# Reading a nanobody interface on a cupin protein

The starting design is a 125-residue nanobody that sits against strands and loops of a cupin domain-containing protein from Halobacteriales. Every structure and binding outcome here is computed, not measured.

Target: MERTRLDFDRYFEVVMETEEAQVAEMTVGPGEHVGGPDNYHADSDQWLFVVSGTGVVTVDGEEERVETGDLLRIDSGERHGIENGGEAPLQTLNLYTPPR

Starting design: EVQLVESGGGLVQPGGSLRLSCAASGFTLSEYGMSWVRQAPGKGLEWIGRILLSGILNYNPSLKSLVTISRDNSKNTLYLQMNSLRAEDTATYYCARENGIGIVSPGSIDGLDYWGQGTTVTVSS

Here is the predicted structure of the unmutated complex.
Amino acid sequence: MERTRLDFDRYFEVVMETEEAQVAEMTVGPGEHVGGPDNYHADSDQWLFVVSGTGVVTVDGEEERVETGDLLRIDSGERHGIENGGEAPLQTLNLYTPPR
Amino acid sequence: EVQLVESGGGLVQPGGSLRLSCAASGFTLSEYGMSWVRQAPGKGLEWIGRILLSGILNYNPSLKSLVTISRDNSKNTLYLQMNSLRAEDTATYYCARENGIGIVSPGSIDGLDYWGQGTTVTVSS
């Protein structure tokens, strides 16, 4: 068993990794955005779980509003970005299969 | 090739108004955060404001009452409307694209990946 506590003290941090999967925490602060049409993972699917906050995720030009408790799968090759237009941090847990 | 071309600068009297344009090519303007930045002669860069992908606006609090940012996605063009211009608003005005890979904060200069050549605004009596 491996255990860690997510503290969201950095924008992005890999917190666990095996040969099959990589787990990272990511925080998008108020008014911040990350990614966009040039951002994709060629060989990995990304599973994005919203731990806290709200935002807008864009995948291949299609927008989805997200909030605490939402889970998204972003397939390999899909171009994506995340925008936080709110006043609280958007905190997410991300699983990449296989590792990036 | 990503390009940004500002236009609309020139000489204006104090109290006047001016609208600057930024024509984007090589990318879709509405898919990126876009910022306006200015540099007065002999001074550092001053962030004016930005429009997020969704259209949400953020402004430098010291300039908020003087400026309005908008975009026309059908023309792939960003605008900066300036009103009640003062001599201290004399500067070169740049539009810049917020990078589409890493994280970008409001007010960030280091997060801007492509810049226009700038258009010069001179406010004098």

Numbering is sequential along each chain, with no antibody scheme applied. The binder's CDR3 loop runs along target residues Gly31 to Asp38, making backbone hydrogen bonds with His33, Gly35 and Gly36. CDR1 rests on target Pro37, while CDR2 gathers around target Glu83. Each design modifies the template, meaning the best design so far.

## Leu53 to Ser

Leu53 in CDR2 hydrogen-bonds to target Glu83 through its backbone. Is the Ser variant predicted to bind more strongly or more weakly than the start?

Result: More strongly, and it becomes the template. Ser53 keeps the bond, and binder Gly100 gains backbone bonds to target Asp38 and Asn39, suggesting that CDR3 settles differently.

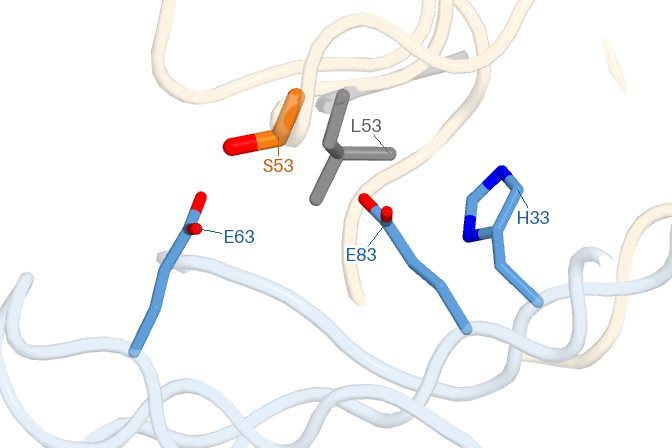
Leu53 to Ser near target His33, Glu63 and Glu83, with the old side chain gray, the new one orange and target residues blue. Each close-up shows one of several predicted models, with close polar atoms joined by dashes; the text follows the consensus of the predictions, so the two can differ.

## Ile103 to Phe and Ser105 to Trp

In CDR3, Ile103 lies against target Tyr11, Glu32 and Val34, and Ser105 hydrogen-bonds to that glutamate. Do Phe and Trp improve recognition?

Result: No, predicted recognition is much worse. No reliable pose emerges. The rings may crowd the interface, but their effects cannot be separated.

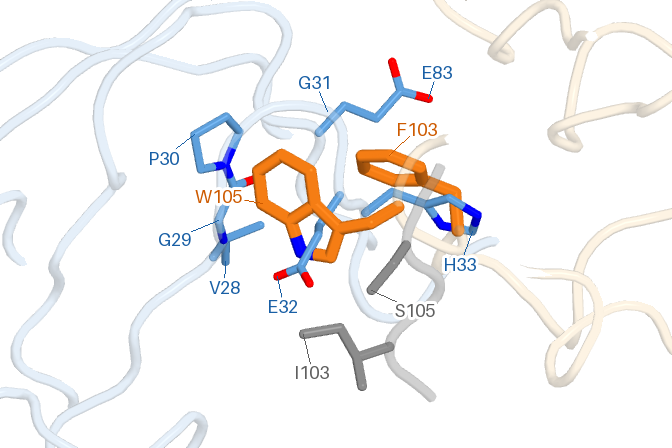
Ile103 to Phe and Ser105 to Trp, overlaid on the template pose by target Val28 through His33 and Glu83.

## Arg50 to Asn and Ile103 to Leu

Arg50 in CDR2 bonds to the backbone of target Gly31, while Ile103 touches target Tyr11, Glu32 and Val34. How do Asn and Leu affect affinity?

Result: Predicted affinity drops sharply. The binder cannot be placed with confidence, so no contacts show which substitution is responsible.

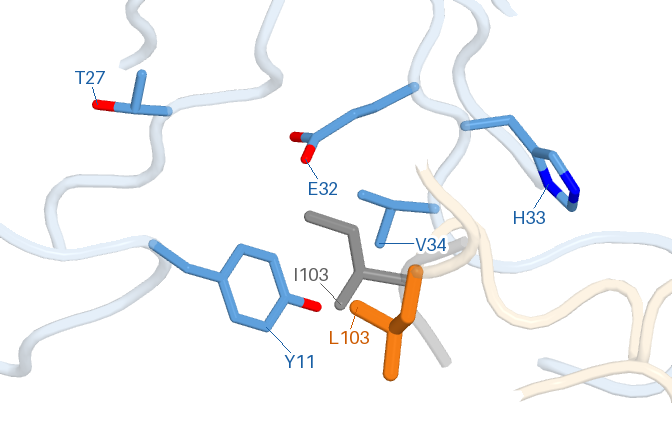
Ile103 to Leu, overlaid on the template pose near target Tyr11, Glu32 and Val34.

## Ile101 to Ser and Ser105 to His

Ile101 in CDR3 pairs backbones with target Gly35 and leans on target Asp38; Ser105 bonds to target Glu32. With Ser and His, does binding match, exceed or fall short of the template's?

Result: It falls far short in the prediction. His105 keeps serine's contacts, but Ser101 has no steady partner, and Gly100 loses its bond to target Asn39. Isoleucine's bulk may help seat the loop.

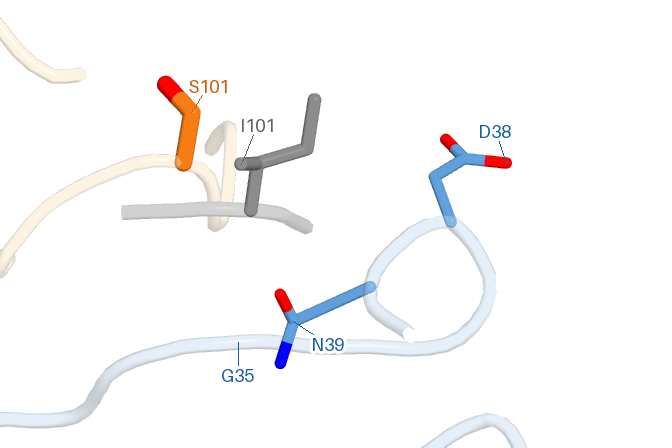
Ile101 to Ser beside target Gly35, Asp38 and Asn39.

## Ile56 to Phe and Val104 to Ser

Ile56 in CDR2 touches target Gly85. Val104 in CDR3 rests against target His33 and pairs with its backbone. Is the design with Phe and Ser a poorer binder?

Result: Yes, it is predicted to be much poorer. Phe56 spreads over target Val56, Asn84 and Gly85, and Ser104 keeps valine's contacts. However, binder Tyr32 and Arg97 lose contacts with target Asp38, as does Ser53 with target Glu83, possibly outweighing the added packing.

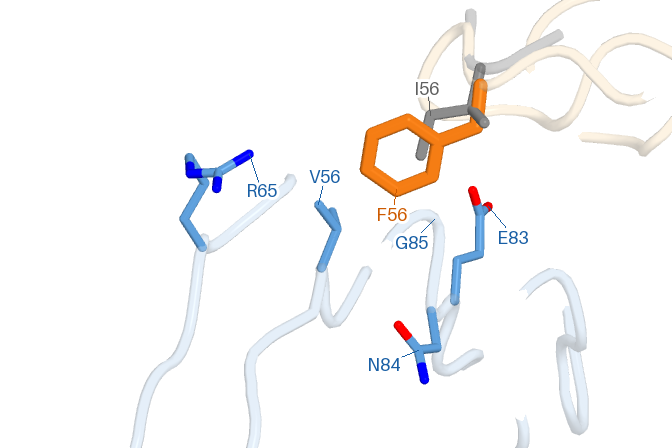
Ile56 to Phe near target Val56, Asn84 and Gly85.

## Leu52 to His and Arg97 to Gly

Leu52 in CDR2 nestles against target His33 and Glu83, and Arg97 in CDR3 forms a salt bridge with target Asp38. Do His and Gly make a stronger binder or a weaker one?

Result: A far weaker one is predicted, with no dependable pose. Glycine cannot form the bridge and histidine is more polar than leucine; either could matter.

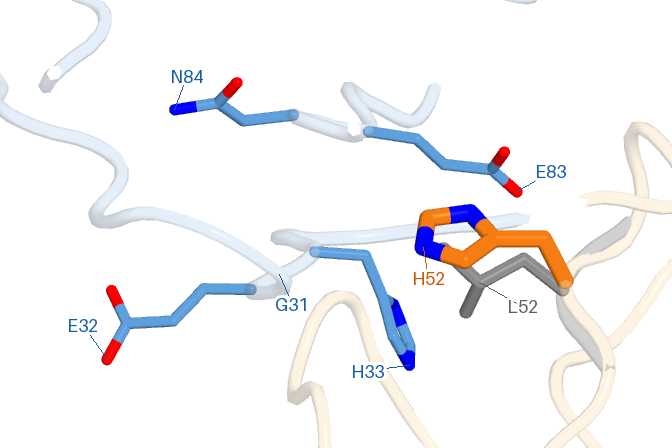
Leu52 to His, overlaid on the template pose near target His33 and Glu83.

## Ser53 to Ala

Ser53 reaches target Glu83 through its backbone. Does Ala improve recognition?

Result: No, predicted recognition is about the same, and the template keeps Ser. Ala53 makes the same backbone bond, so the hydroxyl seems dispensable. The earlier gain may reflect having a smaller residue than leucine.

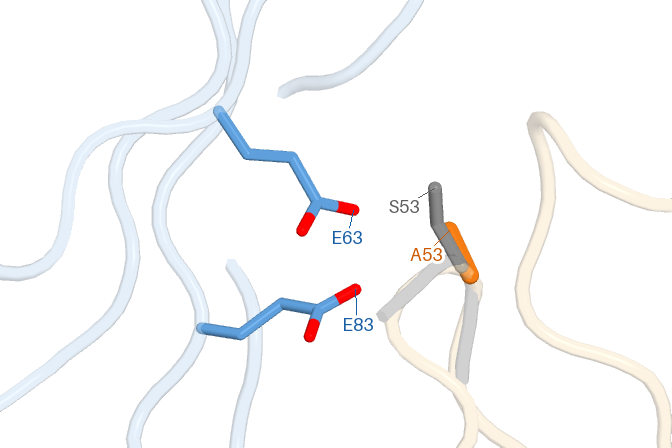
Ser53 to Ala beside target Glu63 and Glu83.

## Ile101 to Val and Ile103 to Glu

Ile101 contacts target Gly35 and Asp38, and Ile103 covers target Tyr11, Glu32 and Val34. What do Val and Glu do to affinity?

Result: Computed affinity falls steeply, and the pose is uncertain. Repulsion between Glu103 and target Glu32 is plausible, though trimming residue 101 may contribute.

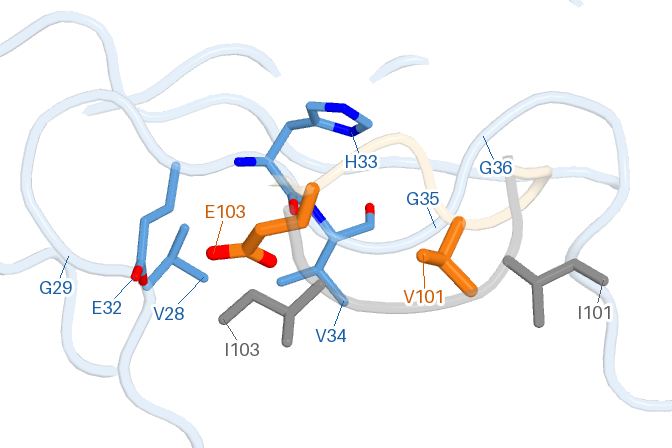
Ile101 to Val and Ile103 to Glu, overlaid on the template pose along target Glu32 through Gly36.

## Glu31 to Met and Ile103 to Lys

Glu31 in CDR1 only grazes target Pro37, while Ile103 sits on target Tyr11, Glu32 and Val34. Does the design with Met and Lys match, exceed or trail the template?

Result: It exceeds it in predicted binding, and both substitutions carry forward. Met31 packs against target Pro37, Lys103 keeps isoleucine's partners, and Ser54 now touches target Val56. Better packing and a more positive charge could each suit this acidic site.

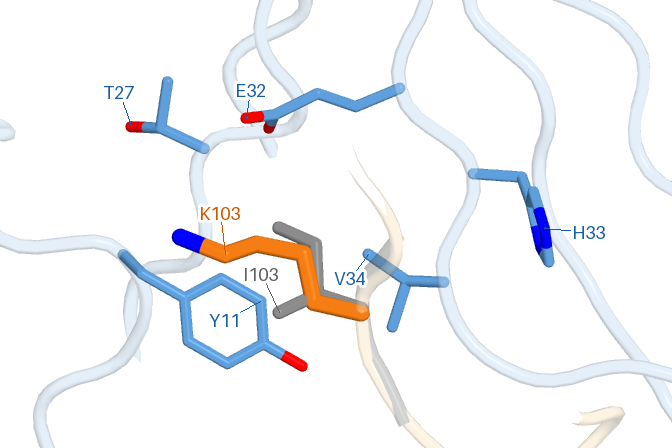
Ile103 to Lys among target Tyr11, Glu32 and Val34.

## Ser54 to Ala and Val104 to Thr

Ser54 in CDR2 touches target Val56 and bonds to target Glu83 through backbone and side chain. Val104 lies on target His33. Do Ala and Thr make a poorer binder?

Result: Yes, a much poorer one is expected. Ala54 loses the side-chain bond, and Ile101 its backbone bond to target Gly35. New contacts, including a hydrogen bond from Thr104 to target His33 and a salt bridge from Lys103 to target Glu32, apparently cannot compensate.

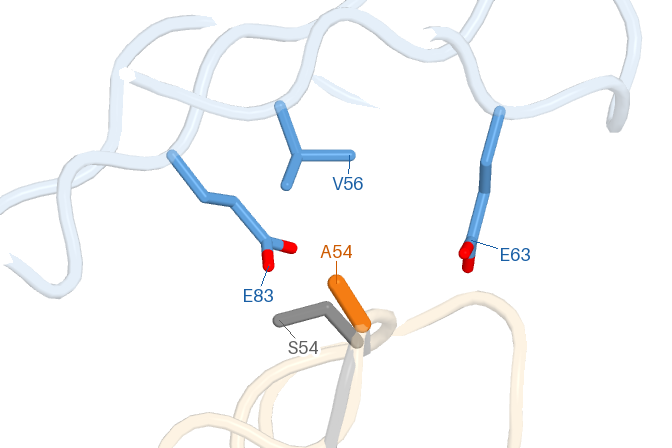
Ser54 to Ala near target Val56, Glu63 and Glu83.

## Met31 to Tyr and Val104 to Thr

Met31 rests on target Pro37, and Val104 on target His33. Is the design with Tyr and Thr stronger or weaker than the template?

Result: Far weaker, as modelled. Both positions keep their contacts and Thr104 adds a hydrogen bond to target His33, so the contacts do not explain the loss. Threonine is common to this design and the previous one, but is not tested alone.

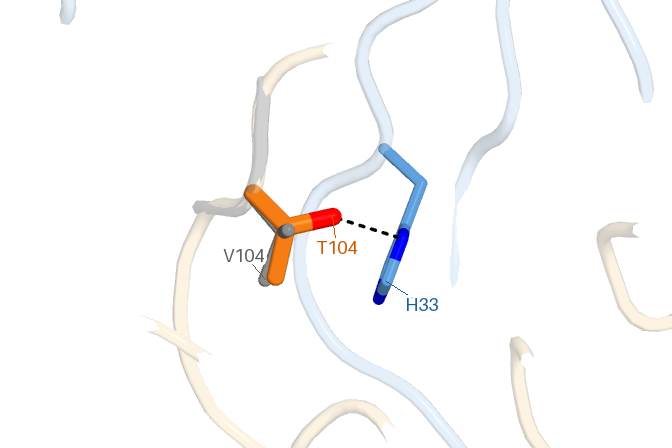
Val104 to Thr against target His33.

## Arg50 to Asn and Gly100 to Ser

Arg50 bonds to target Gly31, and Gly100 in CDR3 makes backbone bonds with target Gly36, Asp38 and Asn39. Do Asn and Ser improve recognition?

Result: Yes, predicted recognition improves, and both join the template. Ser100 retains the backbone bond to target Gly36, packs there and against Asp38, and hydrogen-bonds to that aspartate. Asn50 has no steady contact, but binder Asn58 takes over at target Gly31, and Ile56 reaches target Glu83.

Since Asn50 fares badly alongside Leu103, the outcome seems to depend on its companions. Neither substitution can claim this gain alone.

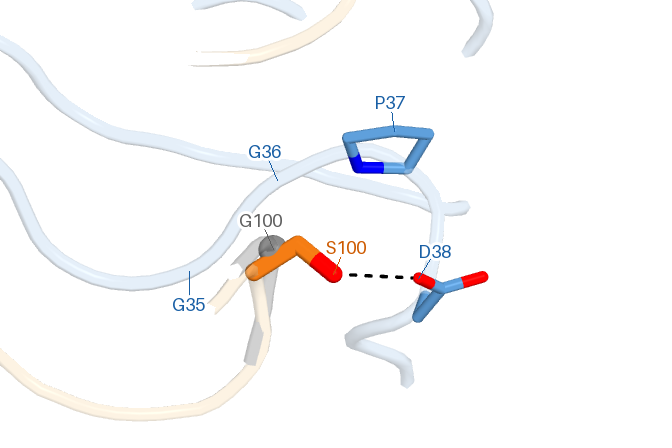
Gly100 to Ser beside target Gly35 through Asp38.

## Lys103 to Glu

Lys103 lies across target Tyr11, Glu32 and Val34, forming a salt bridge with the glutamate. How does Glu here affect affinity?

Result: Predicted affinity decreases greatly, leaving no trustworthy pose. This lone substitution supports the idea that target Glu32 repels a negative charge at binder position 103.

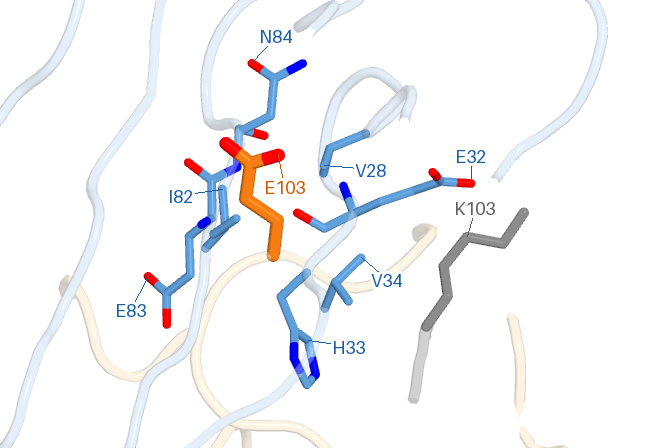
Lys103 to Glu, overlaid on the template pose near target Glu32, His33 and Val34.

## Ser105 to Gly

Ser105 touches and hydrogen-bonds to target Glu32. Does the Gly variant retain, exceed or fall short of the template's binding?

Result: Computed binding falls far short, and the placement is unclear. Glycine removes the hydroxyl and adds flexibility, either of which might unsettle CDR3.

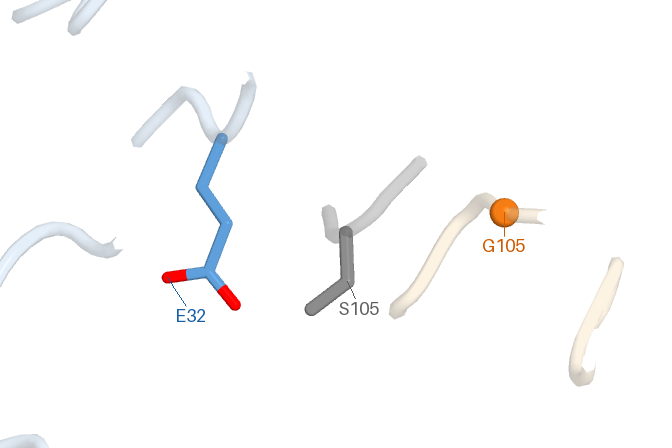
Ser105 to Gly, overlaid on the template pose beside target Glu32.

## Ser54 to Asn

Ser54 fits against target Val56 while bonding to target Glu83. Is the Asn variant a poorer binder?

Result: Yes, by a wide predicted margin, and without a convincing pose. Asparagine can also donate hydrogen bonds, so serine's size and geometry probably matter.

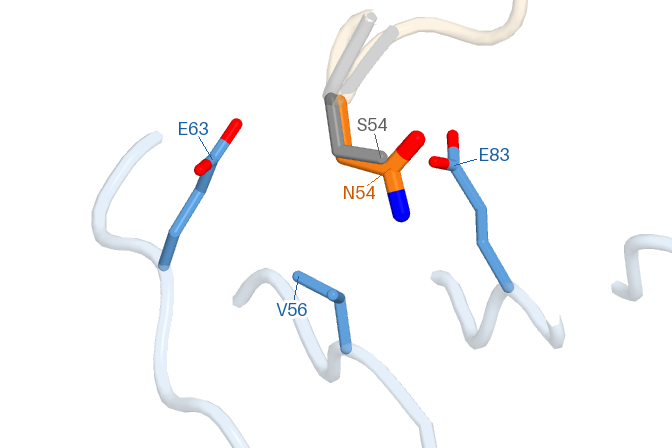
Ser54 to Asn, overlaid on the template pose near target Val56, Glu63 and Glu83.

## Gly102 to His and Val104 to Arg

In CDR3, Gly102 and Val104 pair with the backbone of target Gly35 and His33, respectively. Do His and Arg strengthen or weaken binding?

Result: They greatly weaken modelled binding. The binder shifts, neither new residue holds a steady contact, and Tyr32 and Arg97 lose their bonds to target Asp38. Large side chains may prevent the backbones from approaching closely.

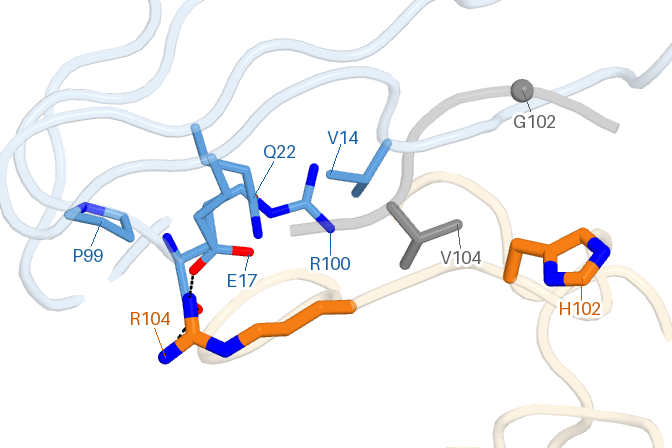
Gly102 to His and Val104 to Arg, with the template overlaid on the new pose near target Val14, Glu17, Gln22, Pro99 and Arg100.

## Leu52 to Tyr

Leu52 presses against target His33 and Glu83. Does Tyr improve recognition?

Result: No, predicted recognition worsens greatly. Tyr52 keeps those partners, reaches target Gly31 and Glu32, and bonds to the target backbone at Gly31 and His33. Yet its binder neighbours Ser54, Ile56 and Asn58 lose contacts, suggesting that the ring displaces the rest of CDR2.

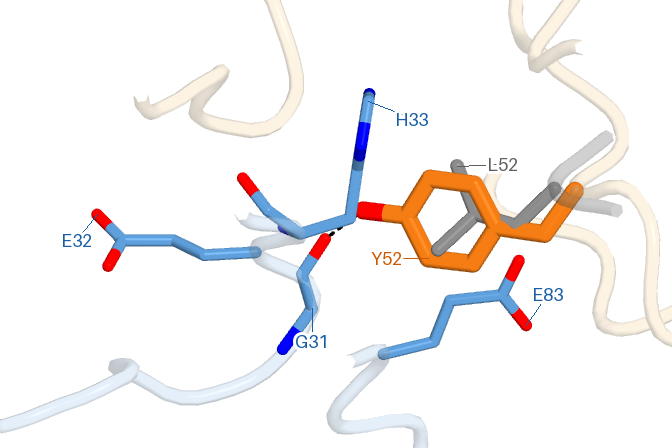
Leu52 to Tyr among target Gly31, Glu32, His33 and Glu83.

## The best design

The top-ranked design combines Glu31 to Met, Arg50 to Asn, Leu53 to Ser, Gly100 to Ser and Ile103 to Lys. It is predicted to bind far better than the start, with a confidently modelled interface.

Its sequence: EVQLVESGGGLVQPGGSLRLSCAASGFTLSMYGMSWVRQAPGKGLEWIGNILSSGILNYNPSLKSLVTISRDNSKNTLYLQMNSLRAEDTATYYCARENSIGKVSPGSIDGLDYWGQGTTVTVSS

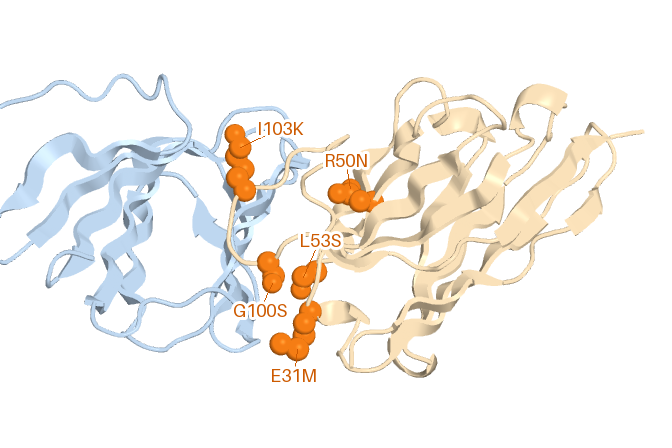
The whole complex, with the target pale blue, the binder pale orange and side chains that differ from the start as orange spheres.

## What this target wants from a binder

The predictions favor a CDR3 whose backbone pairs with target His33, Gly35 and Gly36, using Ile101, Gly102 and Val104 alongside Ser100. Keeping Gly102 and the hydrophobic side chains at 101 and 104 looks safest, although those positions change only in paired substitutions.

Around that backbone, the target's acidic residues appear to want positive charges and small hydroxyl groups. Binder Arg97 and Ser100 serve target Asp38, Lys103 and Ser105 serve target Glu32, and Ser54 serves target Glu83. The predictions also favor leucine at binder position 52 and a small residue at 53, with Met31 and Tyr32 covering target Pro37.

They argue most directly against glutamate at binder position 103, glycine at 105, asparagine at 54 and tyrosine at 52. Extra contacts from a larger side chain are a poor guide to predicted binding, especially when its neighbours lose theirs.